# Mutating a nanobody against a bacterial Hpt domain

The target was an Hpt domain-containing protein from a Bacteroidota bacterium.

Target sequence: MSLPRKSRKGYYDLKYVLQVAGTDEGFVLEMVKYFVQNTPVVLQRLKKYCREENWNDLAAEAHKFAPGLSFLGITVLEEKIRRVEDCATEGARHESLPRLVEEIDKTGNEVVNVLKQDFSLE

Starting nanobody, numbered sequentially along the chain: QVQLVESGGGLVQPGGRLRLSCAASGFLSDFAIVQWYRQSPGTERELVAAIIFFIDRIDYGDSVKGRFTISRDNAKTTVYLEMNSLKPEDTATYYCSAFRSRKTYWGRGTQVTVSS

Predicted starting complex, target first:
């Protein structure tokens, strides 16, 4: 069984997951399946909290989402999500937040789609 | 920078118990995974237990399943390893490790010795 390590577009890099998994390809697949299933829910919450100007919950959701992005090597999202967390933690409206959240939503769905395709999920 | 400090090791009789602590700088929510490893002289490092925070999962090494419990206290930024029914084969240096922001950090270890 041969699992992809990274996408050609740099949307993910499973280097760190593989270092932990060793020969346990089931572990890798579980991480990817979890991300694919959970990410749409996270994106919905981010949009909701941003729309409601609920900065505390927005920051908390961003904070919780970021470590998995690091572990899965999804740096395109990680950088944006940490900026969302920083802006929301300041506790004030930030003009770039709606745009950043929209960018995360678009990129997040693209990453999910690439992972589904590369790992034959659906 | 992440600092991990293990404590709670010591000498205990077979069948005994110990609780190890891994105190971390920062917040536990910053980590994707925190693990306990152990190593005896002349052997390779062995995974003992792990908390995978972002999927809310706990894994154990086969040799410790049912005897060891990994847990956490977010307020104290500490991960614990409760070790019950200790055996001489559990004698090792126990290390805490954690992954944050594309880097794995290690503590200096704490010695556990199980002997009659």
């Amino acid at each position: 069984m041969s699992l992809p390590r990274k996408s050609r577009k740099g949307y993910y890099d499973l280097k760190y997951v593989l270092q932990v998994a060793g020969t346990d390809e089931g572990f890798v697949l579980e991480m990817v399946k979890y991300f694919v299933q959970n990410t749409p829910v996270v994106l919905q919450r981010l949009k909701k909290y941003c729309r409601e100007e609920n900065w505390n919950d927005l920051a908390a959701e961003a904070h919780k989402f970021a470590p998995g992005l690091s572990f899965l090597g999804i740096t395109v999202l990680e950088e944006k999500i940490r900026r969302v967390e920083d802006c929301a933690t300041e506790g004030a409206r930030h003009e770039s937040l709606p745009r950043l959240v929209e960018e995360i939503d678009k990129t997040g769905n693209e990453v999910v789609n690439v992972l589904k395709q590369d790992f034959s999920l659906e | 920078q992440v600092q991990l400090v293990e404590s709670g090791g010591g000498l205990v009789q077979p069948g005994g118990r110990l609780r190890l602590s891994c105190a971390a700088s920062g917040f536990l929510s910053d980590f994707a995974i925190v693990q306990w490893y152990r190593q005896s002289p002349g052997t390779e490092r062995e995974l003992v237990a792990a908390i995978i925070f972002f999927i809310d999962r706990i894994d154990y090494g086969d040799s410790v399943k049912g005897r060891f419990t990994i847990s956490r206290d977010n307020a104290k930024t500490t991960v614990y390893l409760e070790m019950n029914s200790l055996k001489p084969e559990d004698t090792a240096t126990y290390y805490c490790s954690a992954f944050r922001s594309r880097k794995t950090y290690w503590g200096r270890g704490t010695q556990v010795t199980v002997s009659s």

Every structure and effect on binding described here was predicted by computer, and none was measured.

## 1. Positions 29, 55, 57 and 102

The first mutant had glycine in place of Ser29, threonine in place of Ile55, serine in place of Arg57 and glutamine in place of Arg102. Predicted affinity fell, so the starting nanobody remained the baseline. Gly29 lost a hydrogen bond to target His63, and Ser57 lost a salt bridge to target Glu30. Either loss could have contributed.

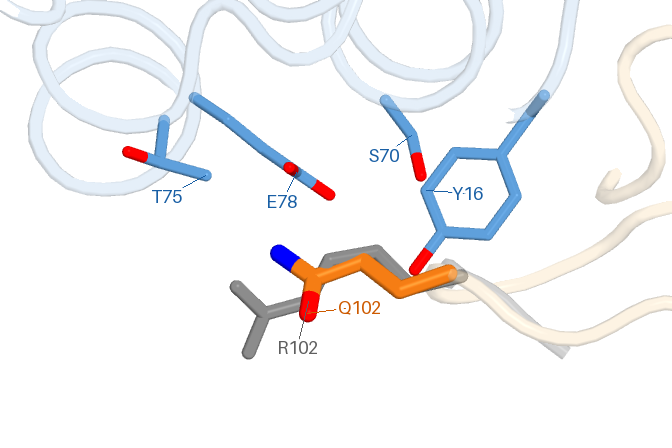
Glutamine in place of Arg102 near target Tyr16 and Thr75, with the old side chain gray, the new one orange and target residues blue. These views use one predicted model apiece and draw its polar contacts as dashes; the description keeps to bonds found in a majority of the models.

## 2. Position 99

With glutamate in place of Phe99 in CDR3, the nanobody was predicted to bind far more weakly. The ring had rested against target Tyr16, Ser70 and Phe71, and the mutant could not be placed reliably. A charge probably suited this aromatic patch poorly.

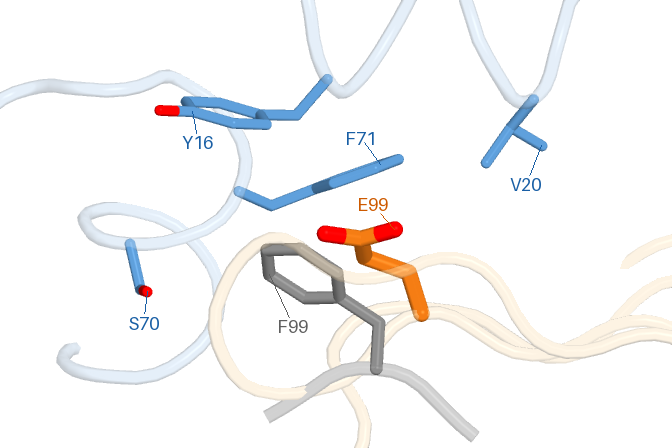
Glutamate in place of Phe99, with target Tyr16, Val20, Ser70 and Phe71.

## 3. Position 55

Phenylalanine in place of Ile55 in CDR2 left predicted affinity about level, and was not kept. Isoleucine had touched target Met31 and Tyr34, whereas the ring met Tyr34, Phe35 and Asn38. The nanobody shifted and its Ser29 lost the bond to target His63, so gains and losses may have cancelled.

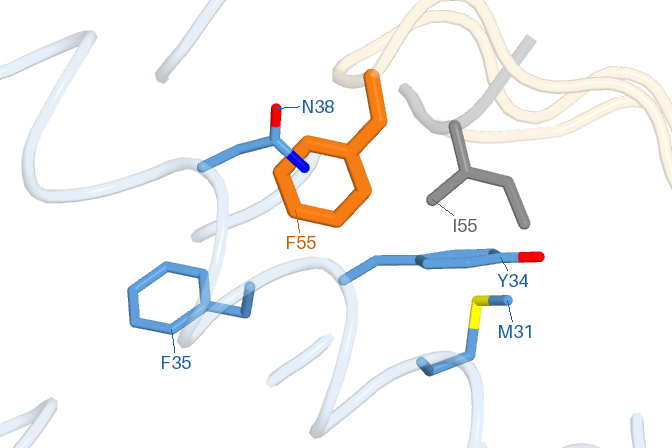
Phenylalanine in place of Ile55, with target Met31, Tyr34, Phe35 and Asn38.

## 4. Positions 31, 54, 57 and 99

This mutant combined tyrosine in place of Phe31, threonine in place of Phe54, phenylalanine in place of Arg57 and histidine in place of Phe99. It came out far behind in the prediction, with no dependable binding arrangement. Phe54 and Phe99 had both contacted target Phe71, making their joint removal a plausible cause.

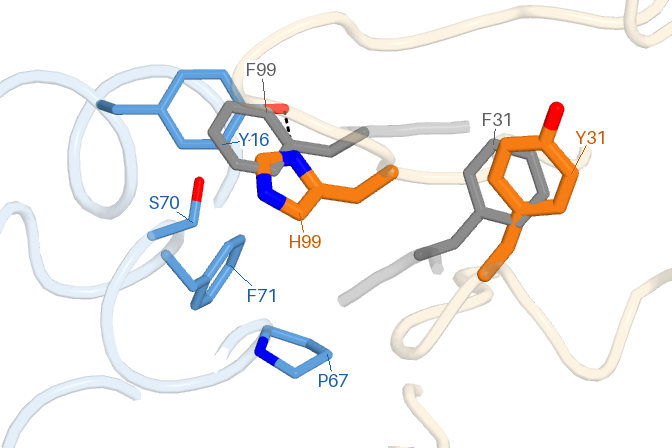
Histidine in place of Phe99 and tyrosine in place of Phe31, with target Tyr16, Pro67 and Phe71.

## 5. Positions 31, 33, 52 and 57

Leucine went in place of Phe31, Ile52 and Arg57, and valine in place of Ile33. Predicted affinity hardly moved, and the baseline stood. Leu57 traded the salt bridge for contact with target Phe27 and Glu30, while the other three kept their partners. The bridge therefore seemed replaceable.

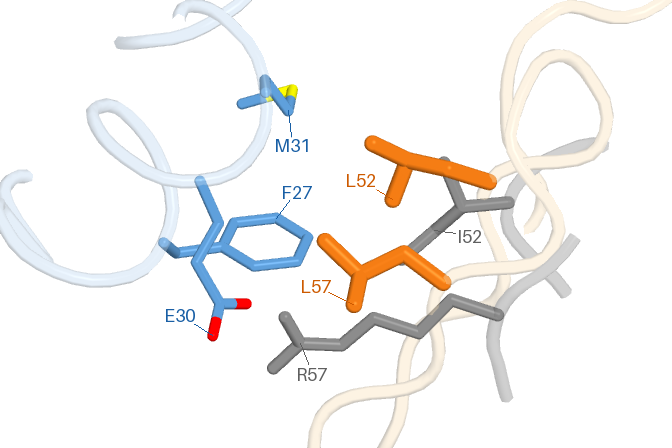
Leucine in place of Ile52 and Arg57, with target Phe27, Glu30 and Met31.

## 6. Positions 31, 57 and 101

Next came glutamate in place of Phe31, phenylalanine in place of Arg57 and arginine in place of Ser101. The mutant was predicted to bind more tightly and became the baseline. In CDR1, Phe31 had only grazed target Pro67, but Glu31 lay against His63 and Pro67 and formed a salt bridge with Arg82. Phe57 gave up its predecessor's bridge to cover the target's hydrophobic Phe27 and Met31. Together these may have outweighed any repulsion between the new Arg101 and target Arg82.

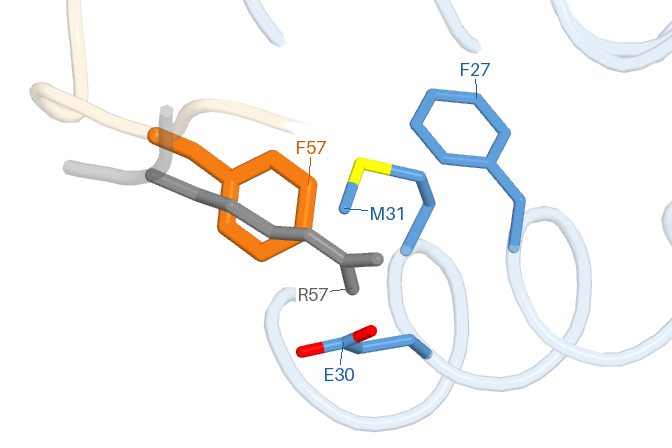
Phenylalanine in place of Arg57, with target Phe27, Glu30 and Met31.

## 7. Position 102

With tryptophan in place of Arg102 in CDR3, predicted affinity fell sharply. Arginine had made a salt bridge with target Glu78 and a backbone hydrogen bond with Tyr16. Tryptophan touched both residues but made neither bond, suggesting that bulk could not substitute for polar pairing.

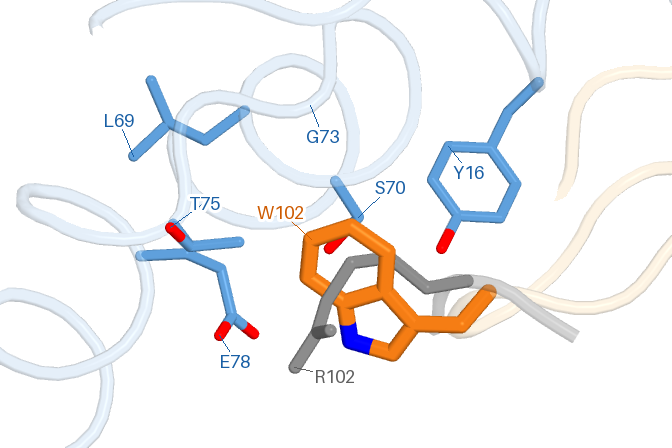
Tryptophan in place of Arg102, with target Tyr16, Ser70, Gly73 and Glu78.

## 8. Position 100

Aspartate in place of Arg100 came out behind in the prediction. Neither residue touched the target consistently, but neighbouring Arg102 lost its backbone bond to target Tyr16. The charge reversal may have disturbed CDR3 indirectly.

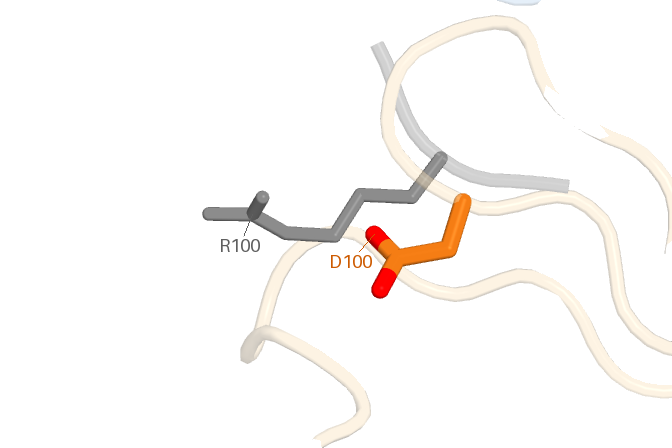
Aspartate in place of Arg100, with no target residue near enough to draw.

## 9. Positions 31, 99, 101 and 104

The mutations were tryptophan in place of Glu31, histidine in place of Phe99, glutamate in place of Arg101 and leucine in place of Thr104. Much weaker binding was predicted. The nanobody moved, with Trp31 spreading over target Met31, Tyr34 and Phe71, and Glu101 taking over the bridge to Arg82. Binder Asp30 and Leu104 lost hydrogen bonds to target His63 and Gln19, respectively. No single mutation could be blamed.

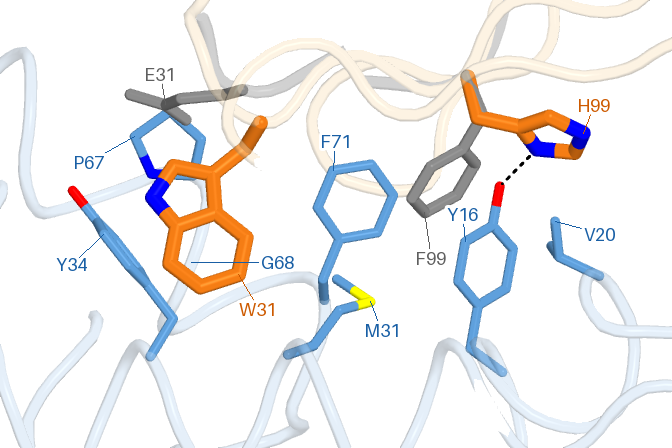
Tryptophan in place of Glu31 and histidine in place of Phe99 near target Tyr16, Tyr34 and Phe71, with the old binder overlaid on the new pose.

## 10. Position 102

Proline in place of Arg102 came out far behind in the prediction. The position lost all lasting contact, including its bonds to target Tyr16 and Glu78. Proline lacks both a charge and a backbone NH, and may also have bent the loop.

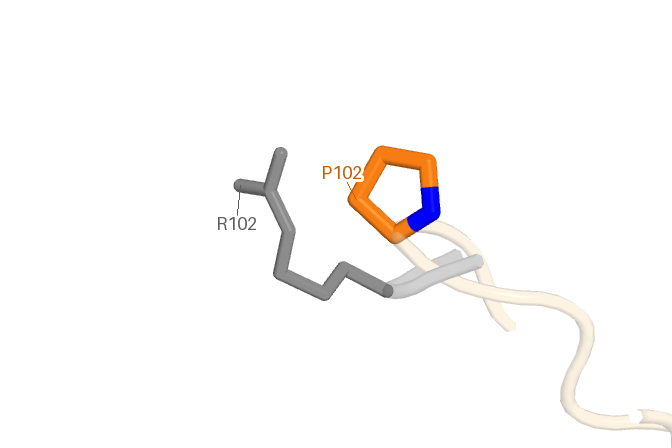
Proline in place of Arg102, with the old binder overlaid on the new pose and no target residue near enough to draw.

## 11. Position 99

With leucine in place of Phe99, predicted affinity fell steeply. Leucine still reached target Tyr16 and Phe71, and exchanged Ser70 for Val17 and Val20, while binder Arg102 lost its bond to Tyr16. Hydrophobicity alone seemed insufficient, perhaps because a flat ring fitted the aromatic neighbours better.

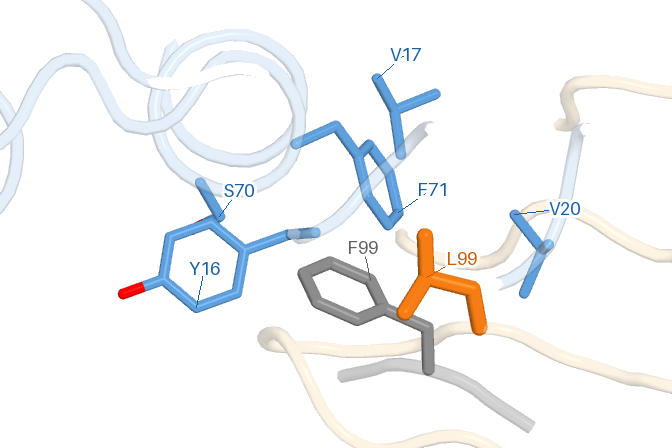
Leucine in place of Phe99, with target Tyr16, Val17, Val20 and Phe71.

## 12. Position 59

With phenylalanine in place of Asp59 in CDR2, predicted affinity rose, and this mutant became the baseline. Aspartate had touched target Phe27 while sitting near the similarly negative Asp24. The ring extended across Asp24, Gly26, Phe27 and Glu30, probably relieving repulsion while burying more surface.

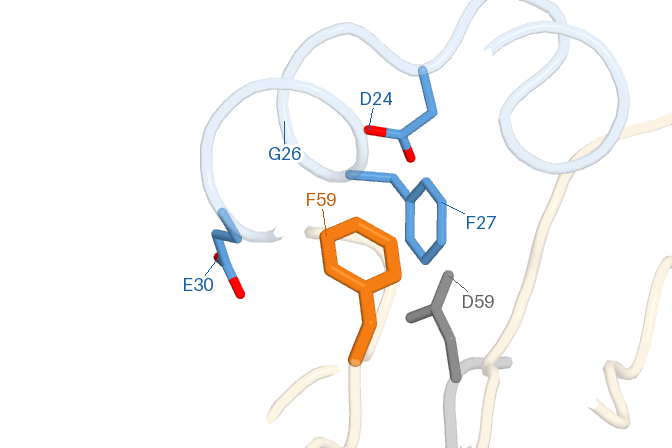
Phenylalanine in place of Asp59, with target Asp24, Gly26, Phe27 and Glu30.

## 13. Positions 55, 57, 59 and 102

This mutant carried alanine in place of Ile55, arginine in place of Phe57, aspartate in place of Phe59 and glycine in place of Arg102. It was predicted to bind more weakly. Arg57 regained the bridge to target Glu30 but gave up Phe27, Met31 and Tyr34, and Asp59 again faced target Asp24. The restored bridge apparently could not offset the combined losses.

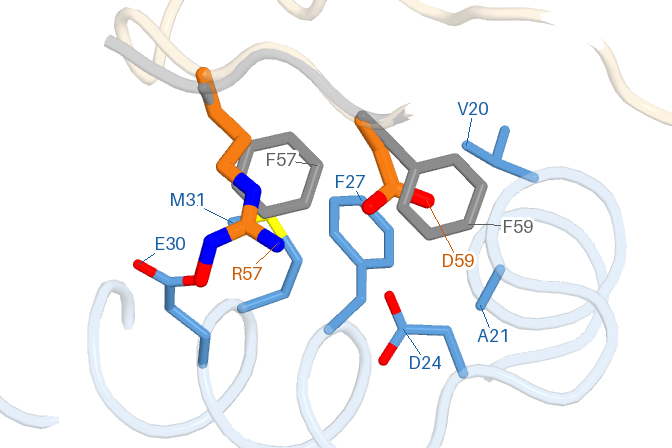
Aspartate in place of Phe59 and arginine in place of Phe57 near target Asp24, Phe27 and Glu30, with the old binder overlaid on the new pose.

## 14. Position 55

Phenylalanine in place of Ile55, tried on the current baseline, came out ahead in the prediction and was carried forward. Where isoleucine had touched only target Tyr34, the ring also reached Met31, Gly68 and Leu72, and a backbone hydrogen bond formed with Tyr34. The same mutation had been neutral in mutant 3. Perhaps the intervening changes, including rings at 57 and 59, now held the loop where it could fit.

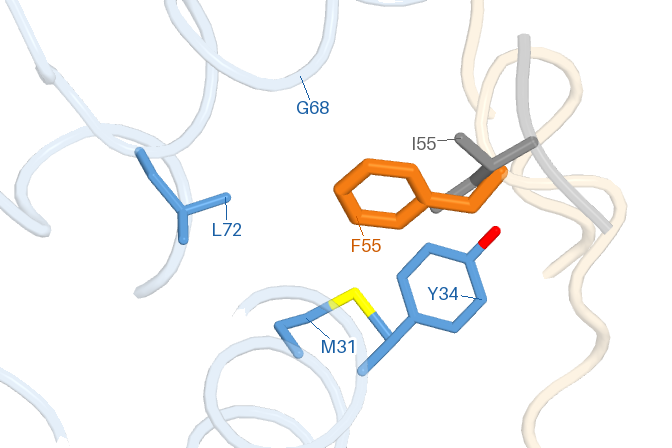
Phenylalanine in place of Ile55, with target Met31, Tyr34, Gly68 and Leu72.

## 15. Position 54

Valine in place of Phe54 was predicted to bind much more weakly. This CDR2 ring had covered target Pro67, Gly68 and Phe71, whereas valine met only Lys64 and Pro67. It was probably too short to fill the space over the glycine and reach Phe71.

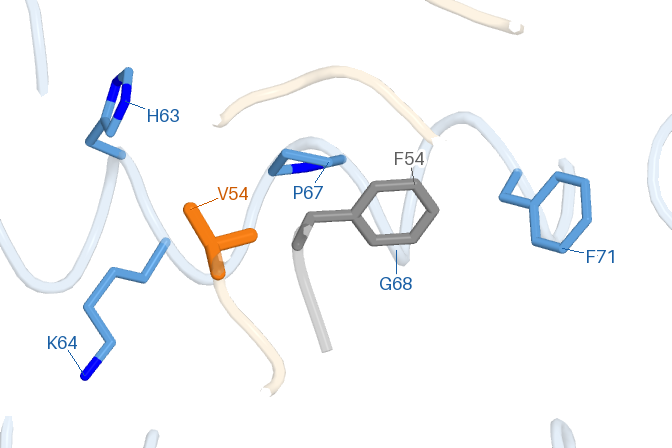
Valine in place of Phe54, with target Lys64, Pro67, Gly68 and Phe71.

## 16. Positions 59, 99 and 102

With alanine in place of Phe59, leucine in place of Phe99 and glutamine in place of Arg102, predicted affinity fell a long way. Ala59 retained only target Phe27, Leu99 lost Val20, and Gln102 hydrogen-bonded to Tyr16 but lacked the Glu78 bridge. Leu99 had been costly by itself, so the other mutations' shares were unclear.

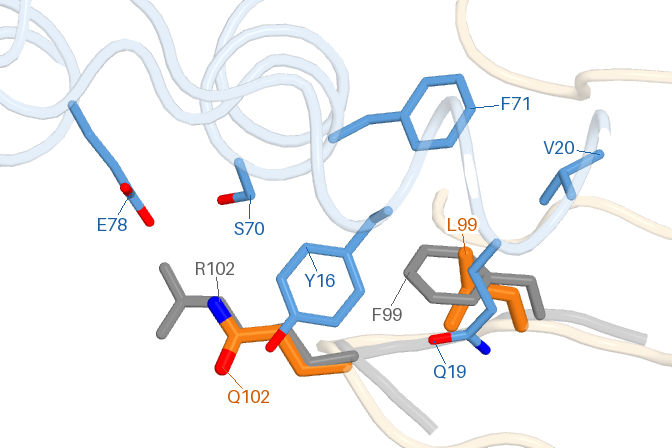
Leucine in place of Phe99 and glutamine in place of Arg102, with target Tyr16, Val20, Phe71 and Glu78.

## 17. Positions 55, 59 and 102

Glycine in place of Phe55, aspartate in place of Phe59 and lysine in place of Arg102 together finished far behind in the prediction. The nanobody shifted, Gly55 made no lasting contact, and Asp59 returned beside target Asp24. Lysine preserved the contact with target Tyr16 and the Glu78 bridge, making the two lost rings the likelier cause.

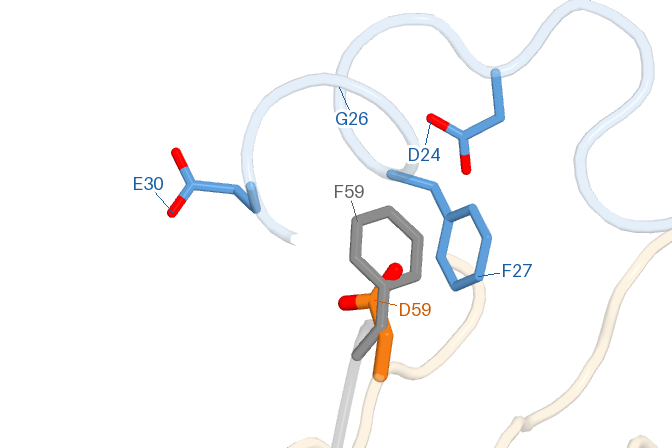
Aspartate in place of Phe59, with target Asp24, Gly26, Phe27 and Glu30.

## 18. Positions 31, 57 and 102

Here the nanobody had phenylalanine in place of Glu31, arginine in place of Phe57 and glycine in place of Arg102. Predicted affinity fell heavily. Phe31 only brushed target Pro67, Arg57 hydrogen-bonded to Tyr34 but left Glu30 and Met31, and Gly102 could not bridge to Glu78. Binder Phe55 also lost its backbone bond to target Tyr34, so the damage may have been spread across loops.

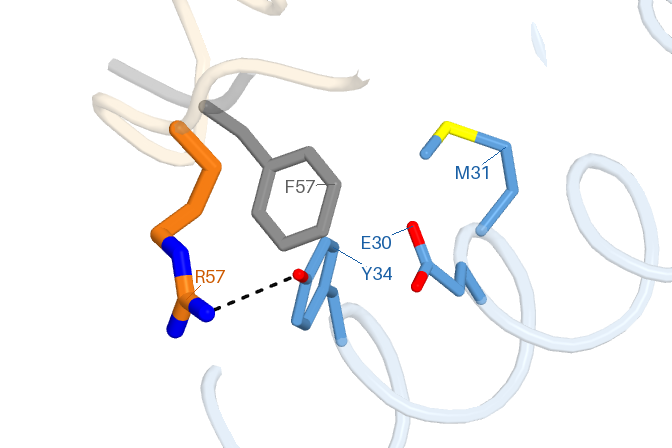
Arginine in place of Phe57, with target Glu30, Met31 and Tyr34.

## 19. Positions 52, 55, 59 and 104

This mutant had valine in place of Ile52, tryptophan in place of both Phe55 and Phe59, and leucine in place of Thr104. It was predicted to bind more tightly and was kept. Trp55 held all of phenylalanine's contacts and added target Phe35, while Trp59 still covered Asp24, Phe27 and Glu30. Val52 stayed against target Met31, and Leu104 remained peripheral. Fuller hydrophobic burial at 55 was a plausible reason, though none of these mutations was tested alone.

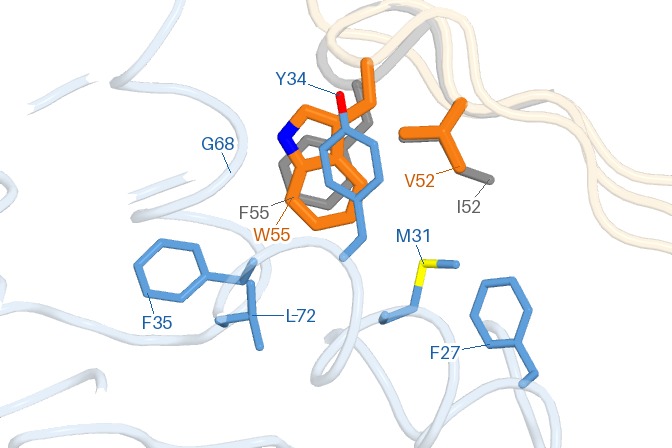
Tryptophan in place of Phe55 and valine in place of Ile52, with target Met31, Tyr34, Phe35 and Leu72.

## What the predictions favored

Mutant 19 was the best overall, coming out far ahead of the starting nanobody in the prediction, with a confidently modelled interface.

Final sequence: QVQLVESGGGLVQPGGRLRLSCAASGFLSDEAIVQWYRQSPGTERELVAAIVFFWDFIWYGDSVKGRFTISRDNAKTTVYLEMNSLKPEDTATYYCSAFRRRKLYWGRGTQVTVSS

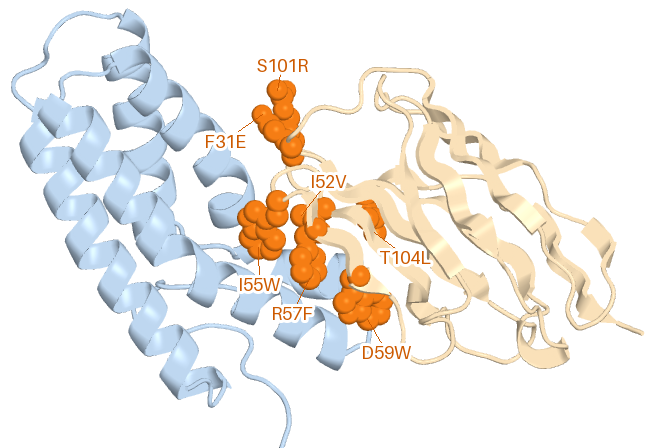
The final complex, with the target pale blue, the binder pale orange and side chains that differ from the start as orange spheres.

The predictions favored aromatic side chains across the target's largely helical surface. In CDR2, that meant phenylalanine at 54 over target Pro67, Gly68 and Phe71, and a large ring at 55 among Met31, Tyr34, Phe35 and Leu72. Further rings at 57 and 59 covered target Met31 and Tyr34, and Asp24, Phe27 and Glu30, respectively. The ring at 55 helped only after other changes were in place.

In CDR3, the predictions favored Phe99 against target Tyr16, Val20 and Phe71, and a long, positive side chain at 102 reaching Glu78. Glu31 and Arg101 were retained, but their individual value was unresolved.

They argued against valine at 54, leucine or glutamate at 99, tryptophan or proline at 102, aspartate at 100, and a negative charge at 59 beside target Asp24.